# Reshaping a minibinder against a bacterial four-helix bundle

The target is a four-helix bundle protein from bacteria.

Target sequence: MKNFRTYQLAISFNREAAKLKLPAYLKDQLQRAAASIALNLAEGAGRFGRKDQRRFFNIALASLRECQAVLDLHSVENSPLKELADTLGAHLYKLMQAC

Starting binder sequence: DNDRVFKVRMRIIKEDKKGFVRVKVEIESKGDDKSRLNLLGQLVAALLIIIRNEFPESKIEEYEFDEKKRKATLILNVKKDDVEDILELFKLLE

Computed backbone of the complex, before any changes:
């Protein structure tokens, strides 16, 4: 239940990131990293051991940082997608700390 | 919408008297690039893991991923009380 908002944010981030117009190689990198956030979040949420959960949540957070790096390279303006990434990051961080 | 990545269609097929609902979900990847089609597969996989974890009484009765039609099709059997939350997750793809 506490993970549900984070799932929503991860799915929304993936949808919005997929709309971004980028050179093909960066678009592929962004979309793969974004999908990794959702997959690792889902895997971590299903684990019973706290050490195991933290490992997956940490991978999800690292994948988000990769997404943010791509966004920084190709967007210097304040954008709704960057704000969504920041919000998702805060939720992932809270999940990781609660482990 | 002109900038949609995925088109999501959902409908209730059947409600039973035991409080369960059978739902069909269809998700189409817009465009013609392979990267977006691969993303659909990964996101559906993530969503199914989420549903298994958060709605353990739910069952995935059918799953088809048609690369030619660029479409994922699911039939889910879920508790009536969970339907709105489950459908909201899929709707977020749109």
């Amino acid at each position: 239940m506490k993970n549900f908002r984070t799932y929503q944010l991860a799915i929304s981030f993936n949808r919005e990131a997929a709309k971004l117009k980028l050179p093909a190689y960066l678009k592929d990198q962004l979309q793969r990293a974004a999908a990794s956030i959702a997959l690792n979040l889902a895997e971590g949420a299903g684990r019973f051991g706290r050490k195991d959960q933290r490992r997956f949540f940490n991978i999800a957070l690292a994948s988000l940082r990769e997404c943010q790096a791509v966004l920084d390279l190709h967007s210097v303006e304040n954008s709704p997608l960057k704000e969504l990434a920041d919000t998702l990051g805060a939720h992932l961080y809270k999940l990781m700390q609660a482990c | 919408d002109n900038d949609r990545v995925f088109k999501v269609r959902m409908r209730i097929i059947k409600e039973d008297k035991k409080g369960f609902v059978r739902v069909k979900v269809e998700i189409e990847s817009k465009g013609d690039d392979k990267s977006r089609l691969n993303l659909l597969g990964q996101l559906v996989a993530a969503l199914l893991i989420i549903i298994r974890n958060e709605f353990p009484e739910s069952k995935i009765e059918e799953y088809e991923f048609d690369e030619k039609k660029r479409k994922a099709t699911l039939i889910l059997n879920v508790k009536k009380d969970d339907v709105e939350d489950i459908l909201e997750l899929f709707k977020l793809l749109e």

All structures and effects on binding described here are computed estimates, not measurements.

## Contacts along the binder's two helices

Round 1 makes two substitutions in the binder, Arg36Ser + Leu93Asp. Arg36, in the first helix, lies near the like-charged target Lys27, while Leu93, in the second, packs on target Ile11. Introduced together, they give a predicted affinity that is severely compromised, and no reliable bound structure emerges. A charge against nonpolar Ile11 is a plausible cause, but this round cannot separate the two changes. The starting sequence remains the working design.

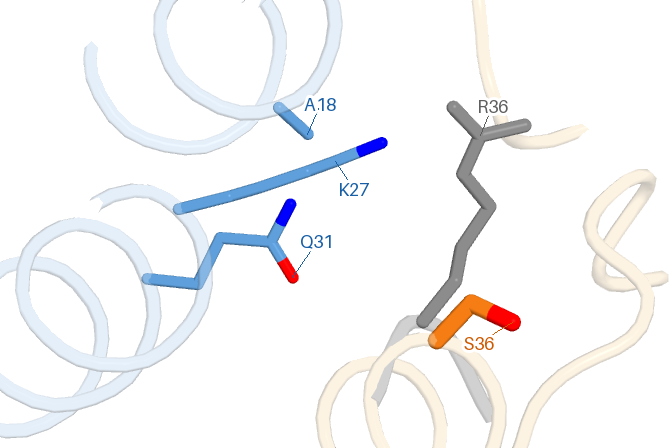
Arg36Ser laid onto the earlier pose near target Ala18, Lys27 and Gln31, with the old side chain gray, the new one orange and target residues blue. Throughout, dashed lines are the polar contacts of just the one model drawn; the text goes by what most predictions agree on, which may be fewer bonds.

Round 2 tries Leu39Asn in the first helix, where the leucine rests against target Gln31. The predicted affinity class is compromised. Asn39 forms a hydrogen bond to target Asn14, but the leucine's packing goes, along with bonds from binder Ser35 to target Gln31 and binder Glu88 to target Gln8. Binder Asp85 also leaves target Phe4. The new polar contact apparently cannot repay these losses, and the leucine stays.

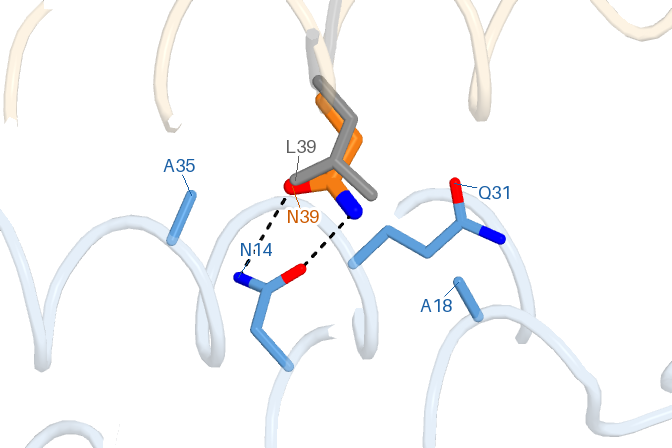
Leu39Asn with target Asn14, Ala18, Gln31 and Ala35.

Round 3 combines Glu54Lys + Leu93Phe. Glu54, in the first helix, both packs against target Tyr7 and hydrogen-bonds to it, and Leu93 meets target Ile11. Benchmarked against the working design, the variant ranks far lower for predicted binding and has no trustworthy docked arrangement. Either the reversed charge or the bulkier ring could be responsible, and neither is kept.

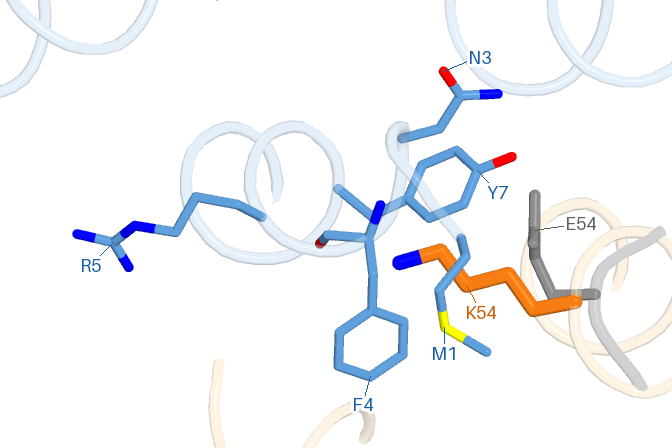
Glu54Lys laid onto the earlier pose beside target Met1, Asn3, Phe4, Arg5 and Tyr7.

Round 4 makes Leu93Asn alone, again at the contact with target Ile11. For this binder, the modelled association is strongly disfavored relative to the working design, and its placement on the target is uncertain. Asparagine is close to leucine in size but polar, which suggests that the site needs a hydrophobic surface. Leu93 is retained.

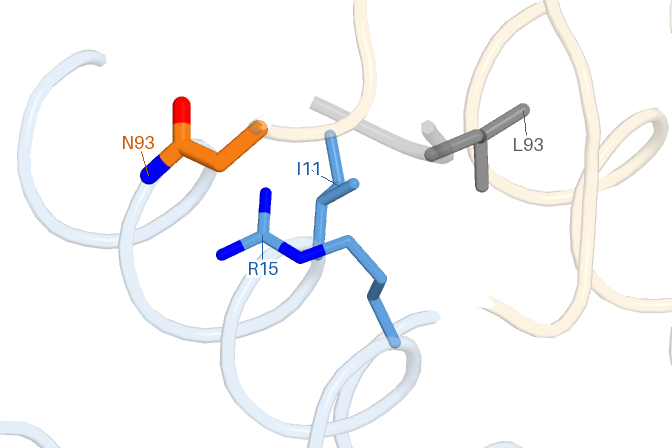
Leu93Asn laid onto the earlier pose near target Ile11 and Arg15.

## The first helix and the patch around target Tyr7

Round 5 introduces Gln42Gly, removing a first-helix side chain that lies against target Ala35 and Leu39. The resulting affinity is predicted to be conserved. Gly42 only grazes target Leu39, and binder Ser35 loses its hydrogen bond to target Gln31. The glutamine's packing therefore seems to contribute little, but with no gain, the working design is unchanged.

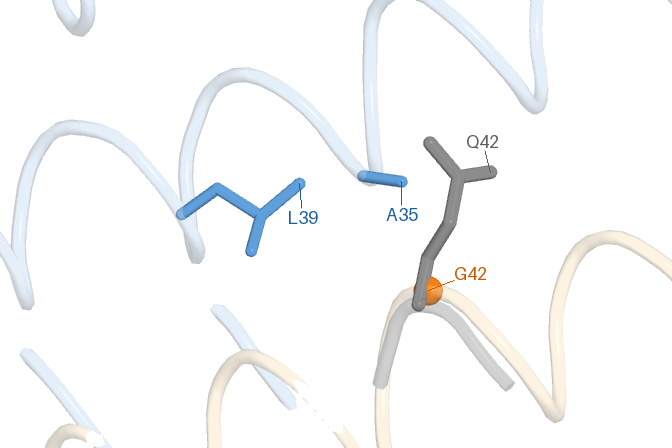
Gln42Gly with target Ala35 and Leu39.

Round 6 tests Glu54Lys by itself, replacing the glutamate that bonds to and leans on target Tyr7. The computed affinity class is heavily compromised, with no dependable model of the complex. This substitution is thus damaging even without the phenylalanine of round 3. A carboxylate can accept a hydrogen bond from the tyrosine hydroxyl and lysine's charged amine cannot, which may explain the loss. Glu54 stays.

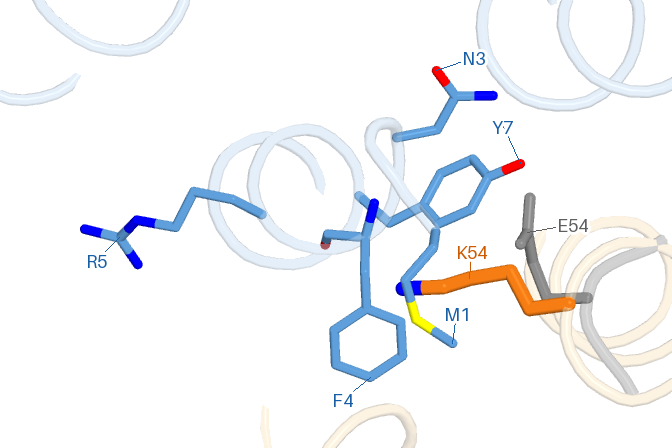
Glu54Lys laid onto the earlier pose, with target Met1, Asn3, Phe4, Arg5 and Tyr7 drawn.

Round 7 makes Leu89Met in the second helix, where the leucine contacts target Phe4. Against the working design, the variant ranks about equally for predicted binding. Met89 reaches target Tyr7 as well as Phe4, and binder Leu39 picks up target Ala35, while binder Asp85 slips off Phe4. One flexible hydrophobic side chain seems to serve about as well as the other, and the methionine is not adopted.

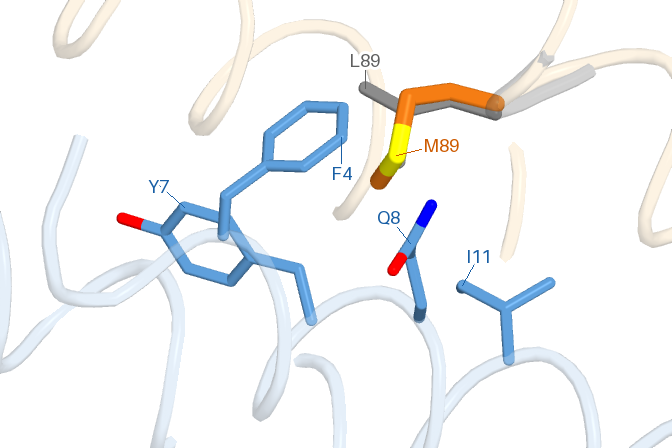
Leu89Met with target Phe4, Tyr7, Gln8 and Ile11.

Round 8 places Leu43Pro in the middle of the first helix, where the leucine packs on target Asn14. The predicted association is strongly disfavored, and no convincing complex is found. Proline lacks the backbone NH that a helix needs for hydrogen bonding, so it probably distorts this helix besides giving up the leucine's packing. It is discarded.

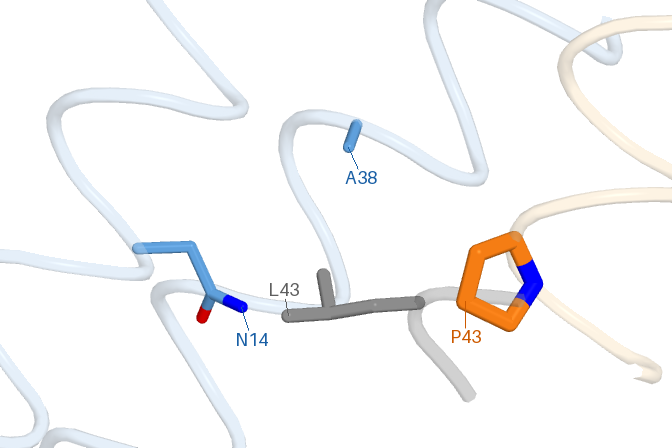
Leu43Pro with target Asn14 and Ala38.

Round 9 tries Ala45Val at a first-helix position that only brushes target Leu39. Introduced into the binder, valine gives an expected affinity that is severely compromised, without a reliable binding geometry. So faint an original contact does not explain this. Valine branches right beside the backbone and favors helices less than alanine, either of which might matter. The working design keeps Ala45.

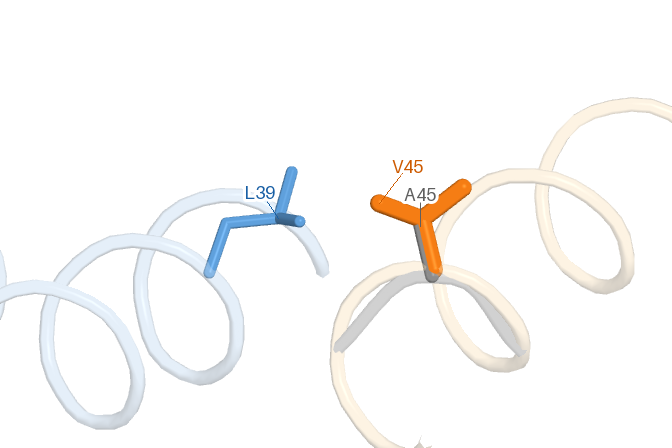
Ala45Val with target Leu39.

Round 10 returns to the leucine facing target Ile11 with Leu93Tyr. The predicted affinity class is heavily compromised, and the binder cannot be placed with confidence. Taken with the asparagine result, this suggests a site sensitive to both shape and polarity, where a large, flat ring cannot stand in for leucine. The substitution is dropped.

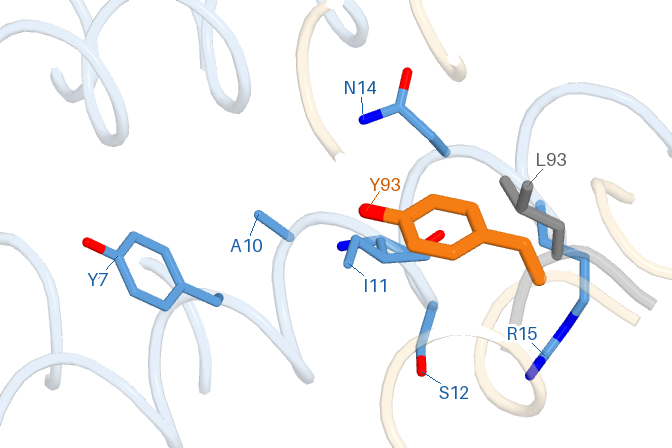
Leu93Tyr laid onto the earlier pose among target Tyr7, Ala10, Ile11, Ser12, Asn14 and Arg15.

## The binder's chain ends and contacts with the target's N-terminal region

Round 11 makes Leu92Ile in the second helix. The leucine packs on target Gln8 and Ile11 and forms a backbone hydrogen bond with target Arg15. Benchmarked against the working design, the variant ranks higher for predicted binding. Ile92 keeps those contacts and adds target Phe4.

Elsewhere, binder Glu88 trades its bond to target Gln8 for packing on Phe4, which binder Asp85 leaves. Binder Leu89 reaches target Met1, and binder Arg36 bonds to the backbone of target Ala18. The benefit may come from this wider reseating more than from the isoleucine's own added contact. This variant becomes the working design.

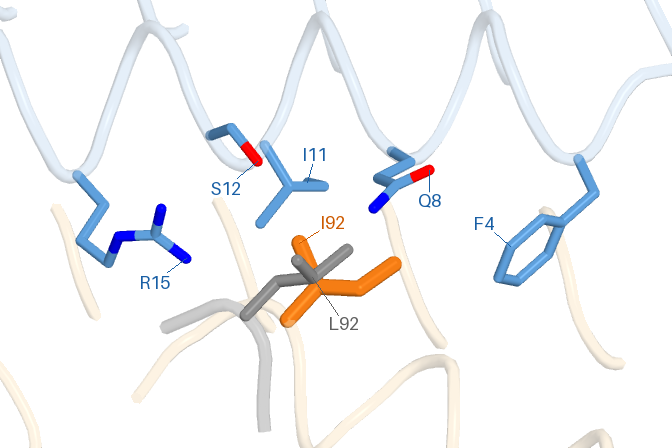
Leu92Ile with target Phe4, Gln8, Ile11, Ser12 and Arg15.

Round 12 introduces Val5Trp in the binder's N-terminal loop, where valine sits against target Ala18 and Lys19. For the binder carrying it, the modelled association is strongly disfavored, and no well-defined complex results. The indole ring may simply be too large for the space that valine fills. Val5 remains.

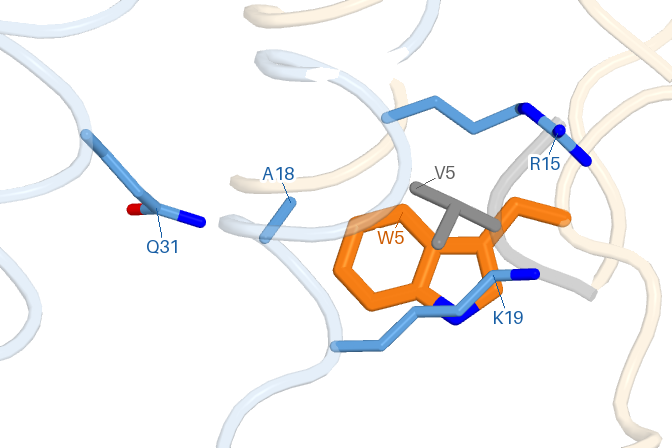
Val5Trp with target Arg15, Ala18, Lys19 and Gln31.

Round 13 changes the binder's C-terminal residue with Glu94Leu. The glutamate makes only glancing contact with target Arg15. The substitution gives a predicted affinity that is severely compromised, with no credible bound arrangement. Direct contact hardly accounts for this, although an acidic side chain could attract the arginine from a distance as leucine cannot. Glu94 is kept.

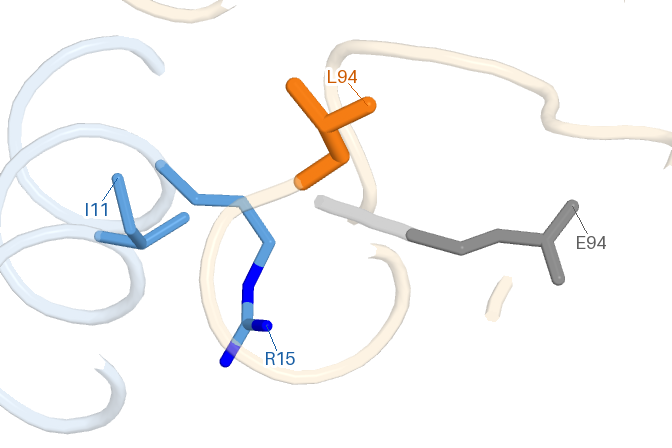
Glu94Leu laid onto the earlier pose near target Ile11 and Arg15.

Round 14 tries Glu54Trp. In the working design, this glutamate packs on target Met1 and Tyr7 and hydrogen-bonds to the tyrosine. The computed affinity class is heavily compromised. Trp54 lies against target Met1 and Asn3 and no longer engages Tyr7. Binder Phe55 and Leu89 lose target Met1, and binder Glu88 loses target Phe4. As with lysine, the likely problem is the missing carboxylate, here compounded by bulk that disturbs the neighbors. The tryptophan is rejected.

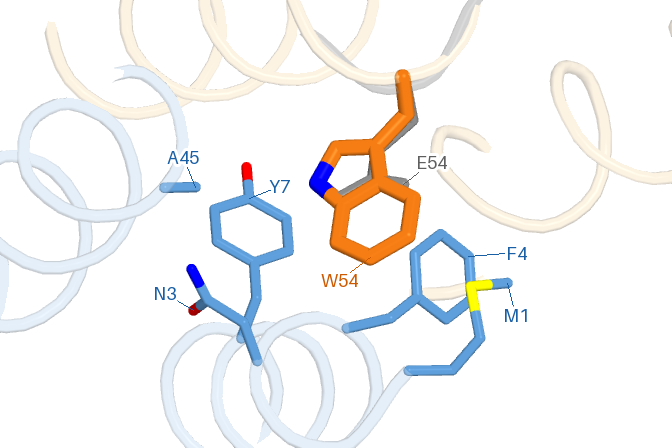
Glu54Trp with target Met1, Asn3, Phe4, Tyr7 and Ala45.

Round 15 makes Leu43Ser at the leucine that lies against target Asn14. Compared with the working design, the variant ranks lower for predicted binding. Ser43 hydrogen-bonds to Asn14, and binder Phe6, Arg36 and Leu39 gain contacts with target Ala18, Gln31 and Asn14, respectively. However, binder Asn53, Phe55 and Glu88 lose their packing on target Gly46, Met1 and Phe4. Leucine's bulk probably helps seat the helix, even opposite a polar residue, and it stays.

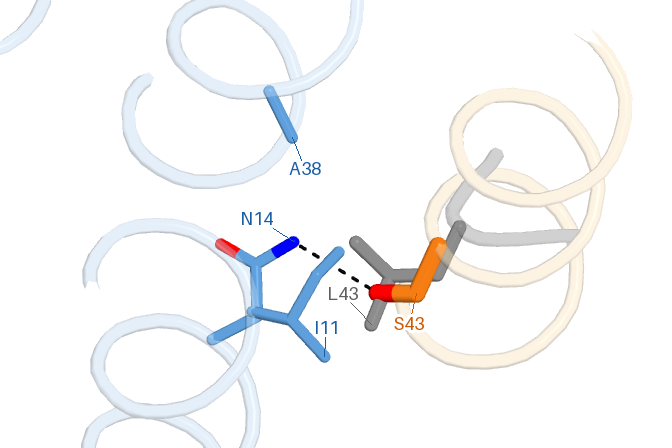
Leu43Ser with target Ile11, Asn14 and Ala38.

## Positions facing target Lys27, Leu39 and Phe4

Round 16 combines Arg36Thr + Ile92Ala. Arg36 bonds to the backbone of target Ala18 but sits near the positive charge of target Lys27. Ile92 packs on target Phe4, Gln8 and Ile11 and has the backbone bond with target Arg15. For the binder carrying both substitutions, the predicted association is strongly favored over the working design.

Thr36 hydrogen-bonds to target Lys27 and Gln31, with a backbone bond to Gln31 as well. Ala92 retains only the Ile11 packing and the Arg15 bond, while binder Leu89 gains target Tyr7. Relief of charge repulsion and a closer fit of the second helix are both plausible, but neither substitution is tested alone, so the credit cannot be divided. Both are carried forward.

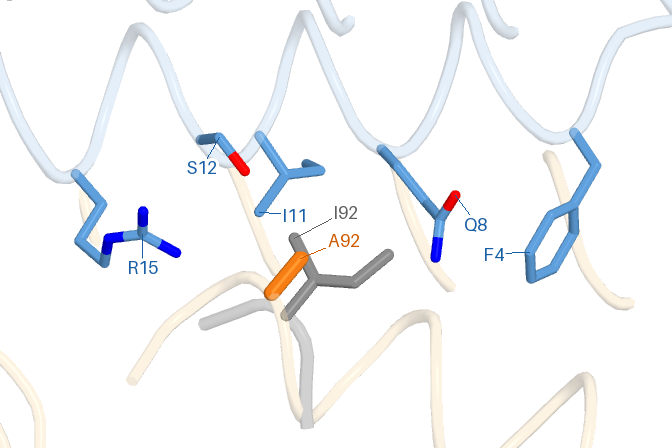
Ile92Ala with target Phe4, Gln8, Ile11, Ser12 and Arg15.

Round 17 makes Ala45Lys, at the alanine that just skims target Leu39. Introduced into the binder, it gives a predicted affinity that is improved. Lys45 now packs on that leucine, presumably through the hydrocarbon part of its side chain. Unlike the valine of round 9, lysine is unbranched and comfortable in a helix, which may let it reach the target without crowding. It joins the working design.

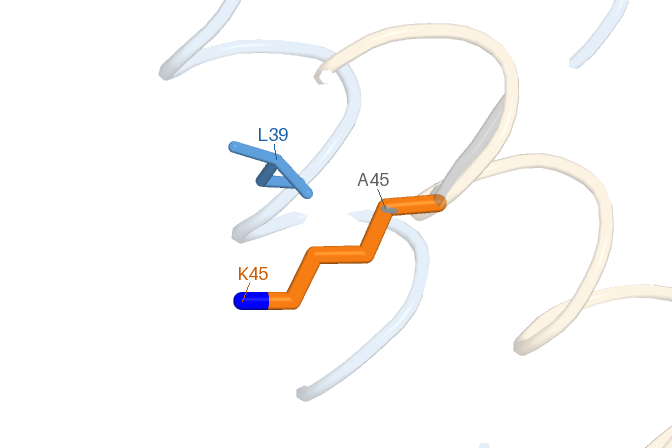
Ala45Lys with target Leu39.

Round 18 tries Asp85Thr in the second helix, where the aspartate again rests on target Phe4. The predicted affinity class is essentially unaltered. Thr85 packs on the same ring, suggesting that this contact does not depend on a negative charge. The working design keeps Asp85.

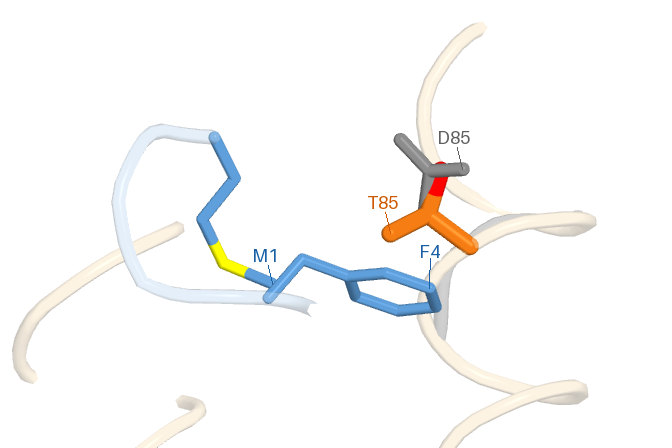
Asp85Thr with target Met1 and Phe4.

## What the predictions favor at this interface

The best design is the one from round 17, which differs from the start by Arg36Thr + Ala45Lys + Leu92Ala. Its predicted binding is far better, and its interface is modelled with confidence.

Final binder sequence: DNDRVFKVRMRIIKEDKKGFVRVKVEIESKGDDKSTLNLLGQLVKALLIIIRNEFPESKIEEYEFDEKKRKATLILNVKKDDVEDILELFKALE

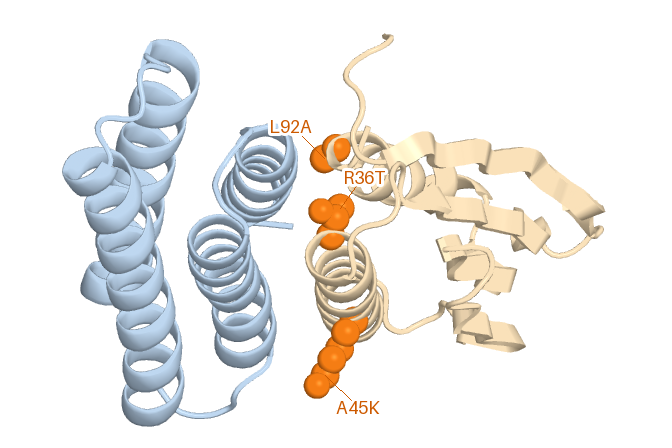
The whole final complex, with the target pale blue, the binder pale orange and side chains that differ from the start as orange spheres.

The predictions favor a first helix with leucines at binder positions 39 and 43, against target Gln31, Ala35 and Asn14, and a glutamate at 54 for target Tyr7. Binder Ala46, Leu47, Ile49 and Ile50 add nonpolar packing along this helix, though they are untested. At 45, lysine's long, unbranched side chain suits target Leu39. Threonine at 36 is favored together with alanine at 92, and in the final model Thr36 bonds to target Gln31 while binder Asp33 forms a salt bridge with target Lys27.

On the second helix, the predictions favor leucine at 93 against target Ile11 and accept leucine or methionine at 89 against target Phe4. Binder positions 42 and 85 tolerate the changes tried. Near the chain ends, the preferred residues are a compact valine at 5, beside target Ala18 and Lys19, and glutamate at 94, beside target Arg15.

The changes to avoid, by these predictions, are polar or aromatic replacements at 93, lysine or tryptophan at 54, tryptophan at 5, leucine at 94, proline at 43 and valine at 45. Trading the leucine at 39 or 43 for a small polar residue is also disfavored, even when it creates a hydrogen bond to the target.